The site posed a problem of mixed chemistry: a helical surface of small alanines and exposed aromatic rings, bordered by aspartates and arginines. A binder had to cover the nonpolar middle while finding partners for the charges around it. The target was the ketoreductase domain of chalcone synthase cfoA from Aspergillus candidus.

Target sequence: GTVLITGGTGGLGAMLSRDIVHAHGAKSLLLVSRSGIEATGARELYDELRSANAAVRVEACDVSDRAQLAALLDNHNHHQYPPITTVIHCAGVVSDAFLGSQTPERVSSVLRPKVDAAWNLHDLVPDTVRSFVLFSSYVSVLGNEGQAAYSAGNAFLDALARFRVARGLPALSLAWGPWA

Starting minibinder, 93 residues: SRFDHYKDEDALWAVKQLWRLSGFRSDDREEAVDFLEASADAIEDIGDRIAERGRYEELADEFYNGADIFREMAEEVEDPDVDLEELDRFMRR

The two are predicted to dock like this:
Amino acid sequence: GTVLITGGTGGLGAMLSRDIVHAHGAKSLLLVSRSGIEATGARELYDELRSANAAVRVEACDVSDRAQLAALLDNHNHHQYPPITTVIHCAGVVSDAFLGSQTPERVSSVLRPKVDAAWNLHDLVPDTVRSFVLFSSYVSVLGNEGQAAYSAGNAFLDALARFRVARGLPALSLAWGPWA
Amino acid sequence: SRFDHYKDEDALWAVKQLWRLSGFRSDDREEAVDFLEASADAIEDIGDRIAERGRYEELADEFYNGADIFREMAEEVEDPDVDLEELDRFMRR
Repeated sequence: GTVLITGGTGGLGAMLSRDIVHAHGAKSLLLVSRSGIEATGARELYDELRSANAAVRVEACDVSDRAQLAALLDNHNHHQYPPITTVIHCAGVVSDAFLGSQTPERVSSVLRPKVDAAWNLHDLVPDTVRSFVLFSSYVSVLGNEGQAAYSAGNAFLDALARFRVARGLPALSLAWGPWA
Repeated sequence: SRFDHYKDEDALWAVKQLWRLSGFRSDDREEAVDFLEASADAIEDIGDRIAERGRYEELADEFYNGADIFREMAEEVEDPDVDLEELDRFMRR
């Protein structure tokens, strides 16, 4: 089936897309980011994955916007691409440098679209999905008030995974760290 | 344990998860109170975001009830006889 990766054109998402294709032989990928193919490095990633014989699509979509996500999923179904069986949400991973530049009060509002995106994915993805993975990151640059806000967002992702599992739906929530 | 009177397991789960993910550690009582209150505000904001969806009242209540727990803990921690290491052990238990 198709692997949908939000935040898929850079950072963790790009790394995971390479791993899924090169190490696990994935054949159909839908990579989503706000800028799509125009994102830095996205064209090179696209070419690399295509050269490895993956059917790759790169789409511009703000997944925190429910209507945009619904349209993306409807288009996928309409064109009869392989059903989406795996969702990997990397758009919830925020850079340390950007987040550390925000006041504690603004941390919540910066993270709010990431919460909304995870919720939209939960709401709209089809019942063909057998793997639903939510990524966050460890952030060490925040003071206590900012860390409380950031950690609440991560706790929400964990709670959403728990909520899905309690209802017989696939879910896994992972905190990505600098342990590479 | 002093904290065993908290019985709402779903709300406690959210509270403990935030605590664990934050990596918060302090022997400063004022700092612990401030963090517990900031955590209450943050988790309540998440509850508000869920409640705006209109169909997930049980999950929203988990977060609202967790905020209430954080605020009650903040009040308890103001008592200098409350052991901050006991709180941390409870949260990680």

All structures and binding effects described here came from computation, not from measurement. Residues numbered above 100 belong to the target, and the others named here belong to the binder.

At the start, the binder's first helix lay along the target from S151 to R162. Its second and third helices placed I46, I50 and F63 against F156, and the loop between them set Y56 against W119 and F163. A script chose the changes, making each candidate from the template, the best design so far.

## Candidate 1

With A42M and R53W, both in helix 2, predicted affinity fell sharply. A42 had sat just within reach of A148, A149 and A152, while R53 had formed a salt bridge with D116, leaned on W119 and hydrogen-bonded to N120. No reliable complex emerged. Methionine may have crowded the alanine patch, but its effect could not be separated from the tryptophan's.

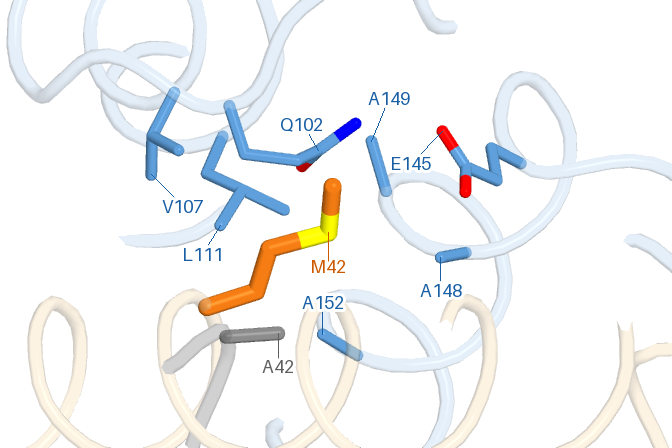
A42M near target A148, A149 and A152, with the old side chain gray, the new one orange and target residues blue. In every panel, a dashed line is a polar contact in that particular model; the description keeps to bonds found in a majority of the models.

## Candidate 2

L18G in helix 1, paired with R53F, left predicted affinity about level, and the template stayed. Glycine gave up leucine's packing against S151 and A152. F53 still rested on W119 but had none of arginine's polar bonds, suggesting that those were dispensable in this pairing.

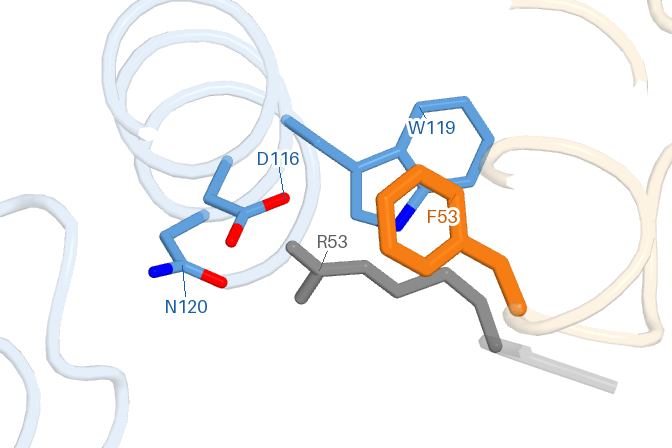
R53F beside target D116, W119 and N120.

## Candidate 3

The helix 1 changes W13L and L18S came out roughly even in the prediction and were not kept. Tryptophan had covered D158, A159 and R162, whereas leucine reached only R162, and S18 merely grazed the target. New packing by F35, A42 and F63 may have offset these losses.

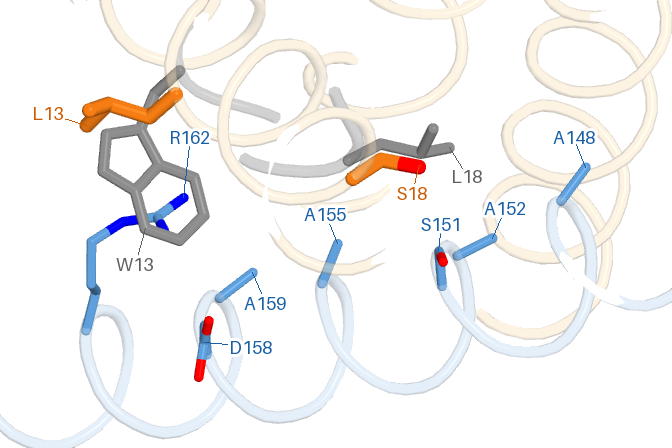
W13L and L18S with target S151, A152, D158, A159 and R162.

## Candidate 4

The calculation strongly disfavored E31R with R53N in helix 2. E31 had hydrogen-bonded to N144, and asparagine was probably too short to reproduce R53's reach across D116, W119 and N120. The binder could not be placed with confidence, leaving the cause open.

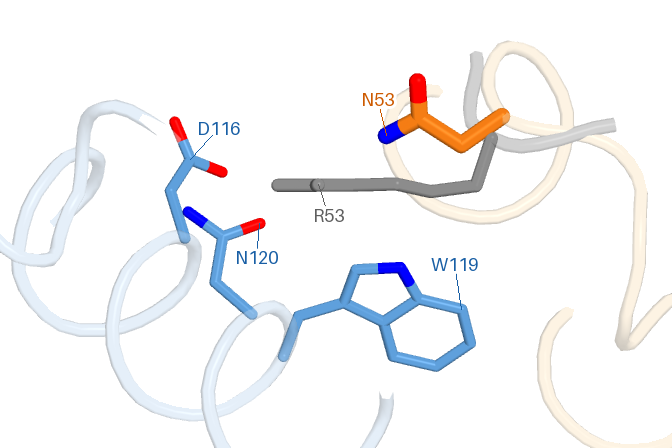
R53N with target D116, W119 and N120.

## Candidate 5

L18G combined with D45E in helix 2 came out far behind in the prediction. G18 replaced leucine's packing with a backbone hydrogen bond to S151. E45 lost aspartate's salt bridge to R112 and only brushed S108 and L111, while Q17 and L21 also shed packing. Loosening two helices at once may have been the cost.

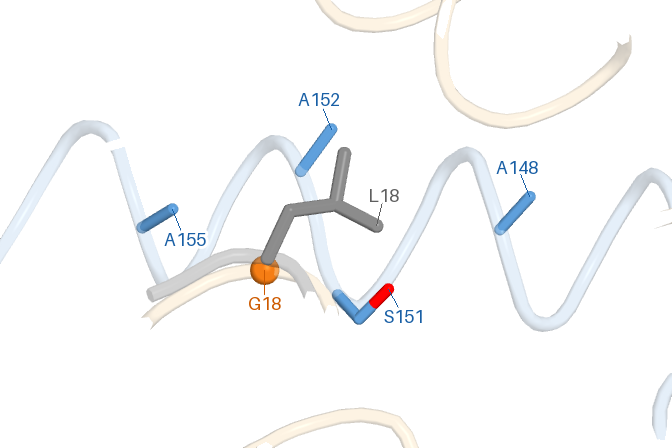
L18G against target A148, S151, A152 and A155.

## Candidate 6

I46D and R53I were predicted to diminish binding greatly. I46 had packed against A152 and F156, where a carboxylate would be expected to lose its water without finding a partner. Isoleucine at 53 also could not pair with D116. Both explanations remained inferences, since the model found no dependable bound arrangement.

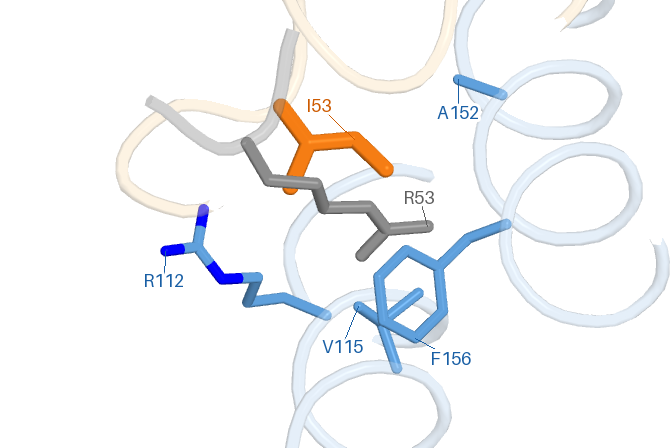
R53I, with the old binder laid onto the new pose, and target R112, V115, A152 and F156.

## Candidate 7

Predicted affinity hardly moved with L21N in helix 1 and E58W in helix 3, so neither was retained. L21 had touched N154 and A155; asparagine met S151 and N154 and hydrogen-bonded to D158. W58 exchanged a salt bridge with R167 for packing against F163 and R167. Each position seemed to trade one useful contact for another.

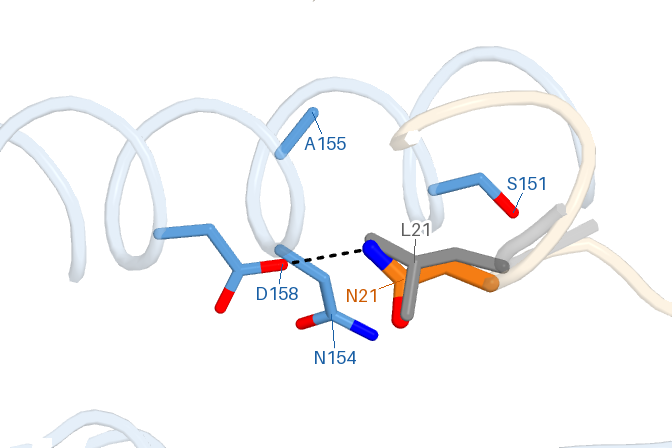
L21N among target S151, N154, A155 and D158.

## Candidate 8

R53N with F63Y in helix 3 sent predicted affinity steeply down. F63 had rested on F156 and A159, a nonpolar surface that might accommodate a hydroxyl poorly. With R53 replaced as well and no trustworthy structure, neither change could be blamed alone.

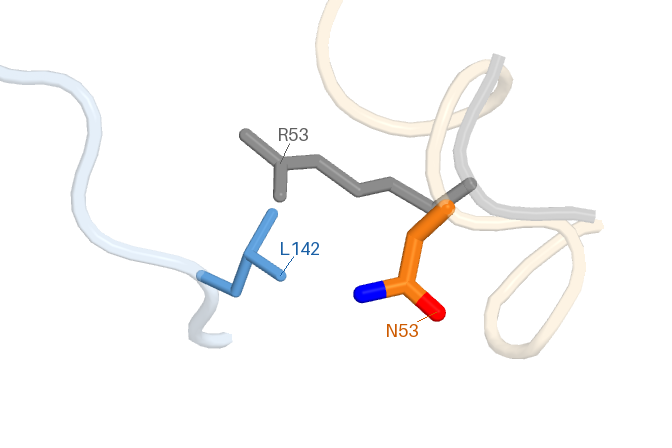
R53N, with the old binder laid onto the new pose, and target L142.

## Candidate 9

D10N in helix 1 and R49S in helix 2 were disfavored by the calculation. The salt bridge from D10 to R162 became a hydrogen bond. Serine removed R49's close approach to the like-charged R112, but also its salt bridge with D116. E62 lost its pairing with R162 too, so reduced charge complementarity was a plausible cause.

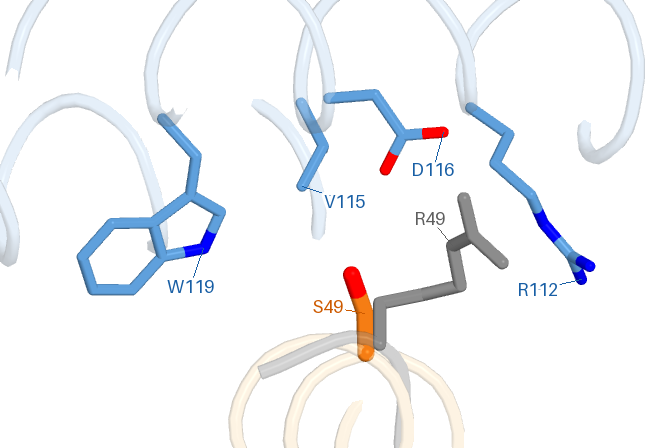
R49S near target R112, V115, D116 and W119.

## Candidate 10

D45R with R49S made little difference to predicted binding, and the template stood. R45 hydrogen-bonded to S108 in place of the old salt bridge with R112, and S49 this time hydrogen-bonded to D116. Binder E52 picked up R112, perhaps compensating for the charge reversal.

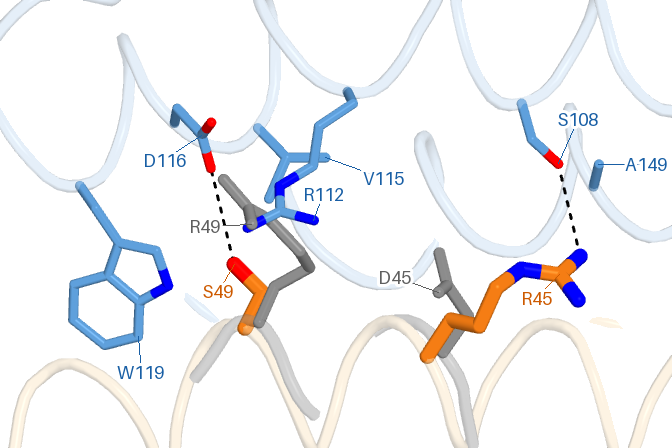
R49S and D45R with target S108, R112, V115 and D116.

## Candidate 11

The loop change Y56L, together with F63Y, finished far behind in the prediction. Y56 had spanned W119, H122 and F163 and hydrogen-bonded to D123, a role that the smaller, nonpolar leucine could hardly fill. No credible complex was obtained, and F63Y, shared with candidate 8, was equally suspect.

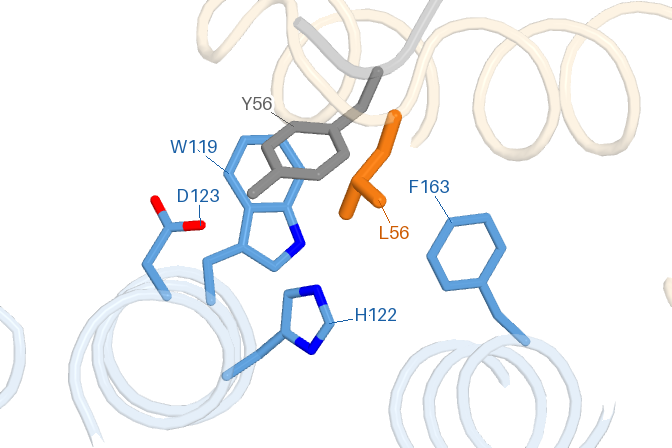
Y56L beside target W119, H122, D123 and F163.

## Candidate 12

For S22Q in helix 1 and R53M, the calculation predicted a large loss of affinity. S22 had made a backbone hydrogen bond with S151, an approach that perhaps left little room for glutamine. Methionine could not supply R53's polar bonds, though neither could phenylalanine in candidate 2. The modelled placement was too uncertain to settle the cause.

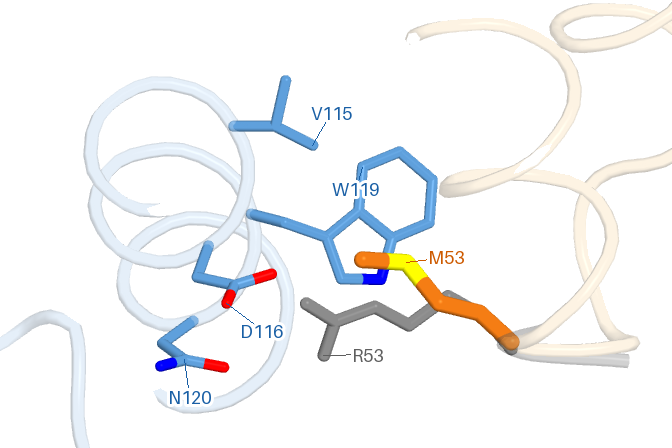
R53M with target V115, D116, W119 and N120.

## Candidate 13

With D34N and D45E in helix 2, predicted affinity rose, and this design became the template. Position 34 made no lasting target contact before or after. E45 traded the R112 salt bridge for packing against L111, I46 gained L111 and V115, and R49 was no longer close to the like-charged R112. Helix 2 appeared better seated. Since D45E had also been in candidate 5, its effect probably depended on the accompanying change.

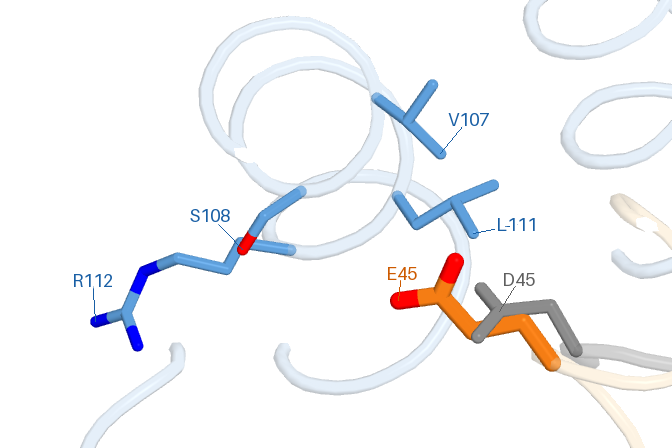
D45E near target V107, S108, L111 and R112.

## Candidate 14

F35I and A38R, in helix 2 of the new template, were heavily disfavored by the calculation. F35 had covered N144, Q147 and A148, and A38 had sat against E145. Losing the ring or forcing arginine into an alanine's space could have spoiled the fit despite the nearby acid, but no reliable structure showed which.

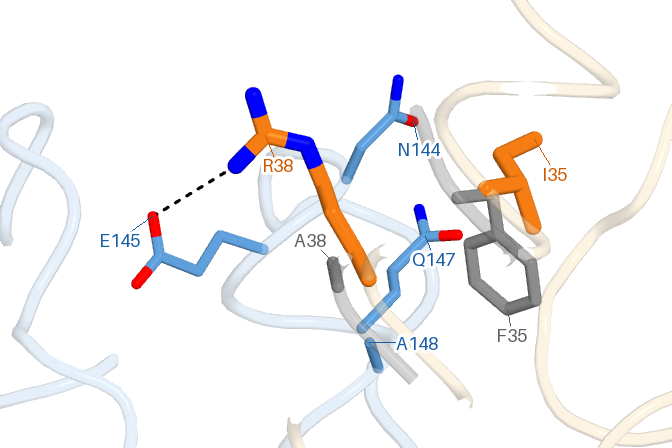
A38R and F35I with target N144, E145, Q147 and A148.

## Candidate 15

E62L and M73L in helix 3 were predicted to boost binding, and both were carried forward. E62 by then only skimmed R162, and leucine just reached A159. Position 73 had no stable target contact in either form. E58 regained its salt bridge with R167, which may have helped, but the direct contacts explained little.

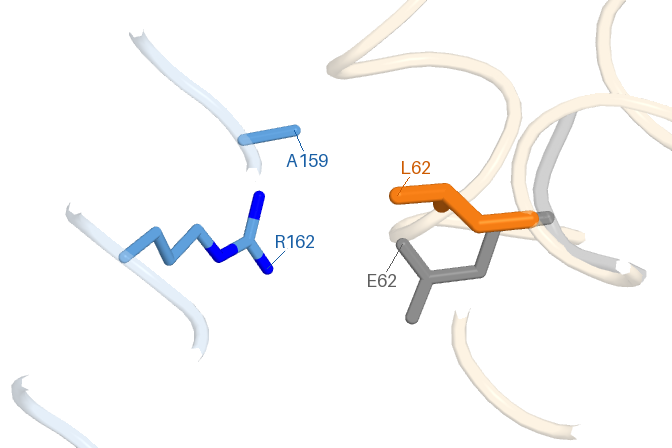
E62L beside target A159 and R162.

## Candidate 16

K16R and L18G in helix 1 lowered predicted affinity. Neither residue at 16 engaged the target steadily. G18 again swapped packing for a backbone hydrogen bond to S151, while Q17 and L21 lost packing and S22 lost a backbone hydrogen bond to Q147. These losses along the helix may have outweighed the new bond.

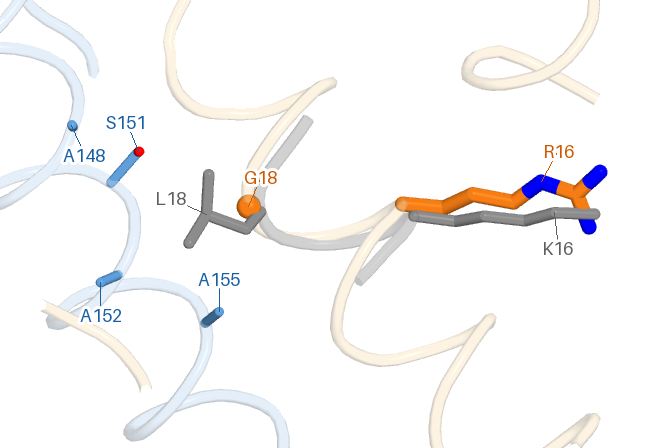
L18G and K16R with target A148, S151, A152 and A155.

## Candidate 17

L18G with I43Y in helix 2 came out ahead in the prediction and became the template. G18 made its backbone hydrogen bond to S151, and Y43 packed against A152 as isoleucine had. L59 gained A159 and F63 gained A155, although Q17 and L21 lost some packing. Because L18 and I43 had both touched A152, glycine may have made room for the larger ring, but I43Y was never tested alone.

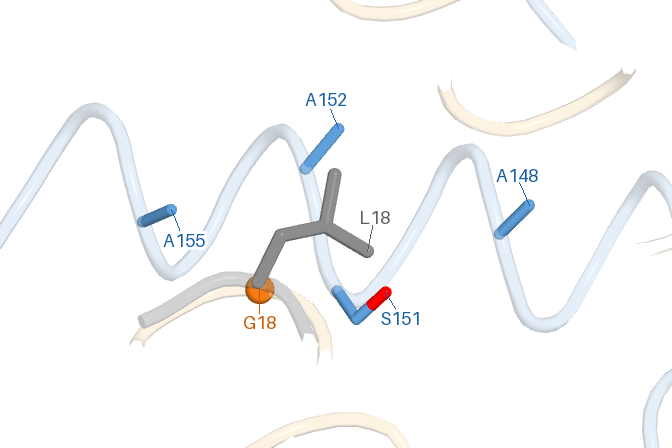
L18G facing target A148, S151, A152 and A155.

## The final design

Candidate 17 was the best overall and stood far ahead of the start in the prediction, with a confidently modelled interface. It carried L18G, D34N, I43Y, D45E, E62L and M73L.

Final sequence: SRFDHYKDEDALWAVKQGWRLSGFRSDDREEAVNFLEASADAYEEIGDRIAERGRYEELADLFYNGADIFRELAEEVEDPDVDLEELDRFMRR

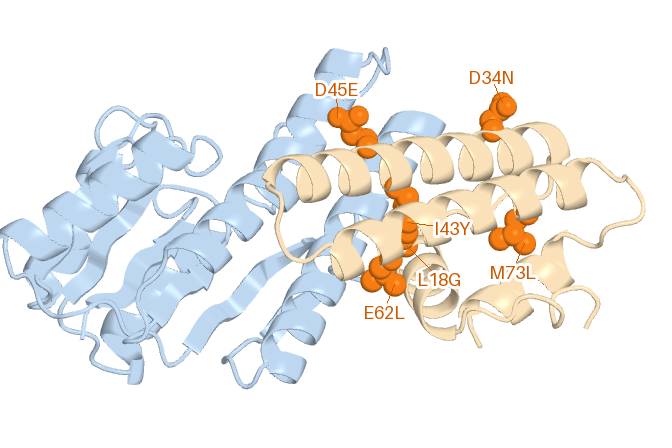
The whole final complex, with the target pale blue, the binder pale orange and side chains that differ from the start as orange spheres.

## What the target wanted

The predictions favored a nonpolar center: I46, I50 and F63 around F156, Y56 and L59 across W119 and F163, Y43 on A152, and F35 on Q147 and A148. Helix 2 extended this cover to L111 and V115, while W13 lay over D158, A159 and R162. At the rim, the favored design paired acids at 10 and 58 with R162 and R167, arginines at 49 and 53 with D116, and R55 with D123. Positions 13, 21 and 58 accepted other chemistry with little predicted effect.

The calculation disfavored candidates that put a charge at 46 or a hydroxyl at 63, enlarged the small residues at 22, 38 or 42, or removed the rings at 35 or 56. Among replacements for R53, only phenylalanine appeared in a candidate that held level. All changes came in pairs, so these cautions applied to combinations. Glycine at 18 showed this most clearly: it came out behind, level or ahead in the prediction depending on its partner and template, and was favored only alongside tyrosine at 43.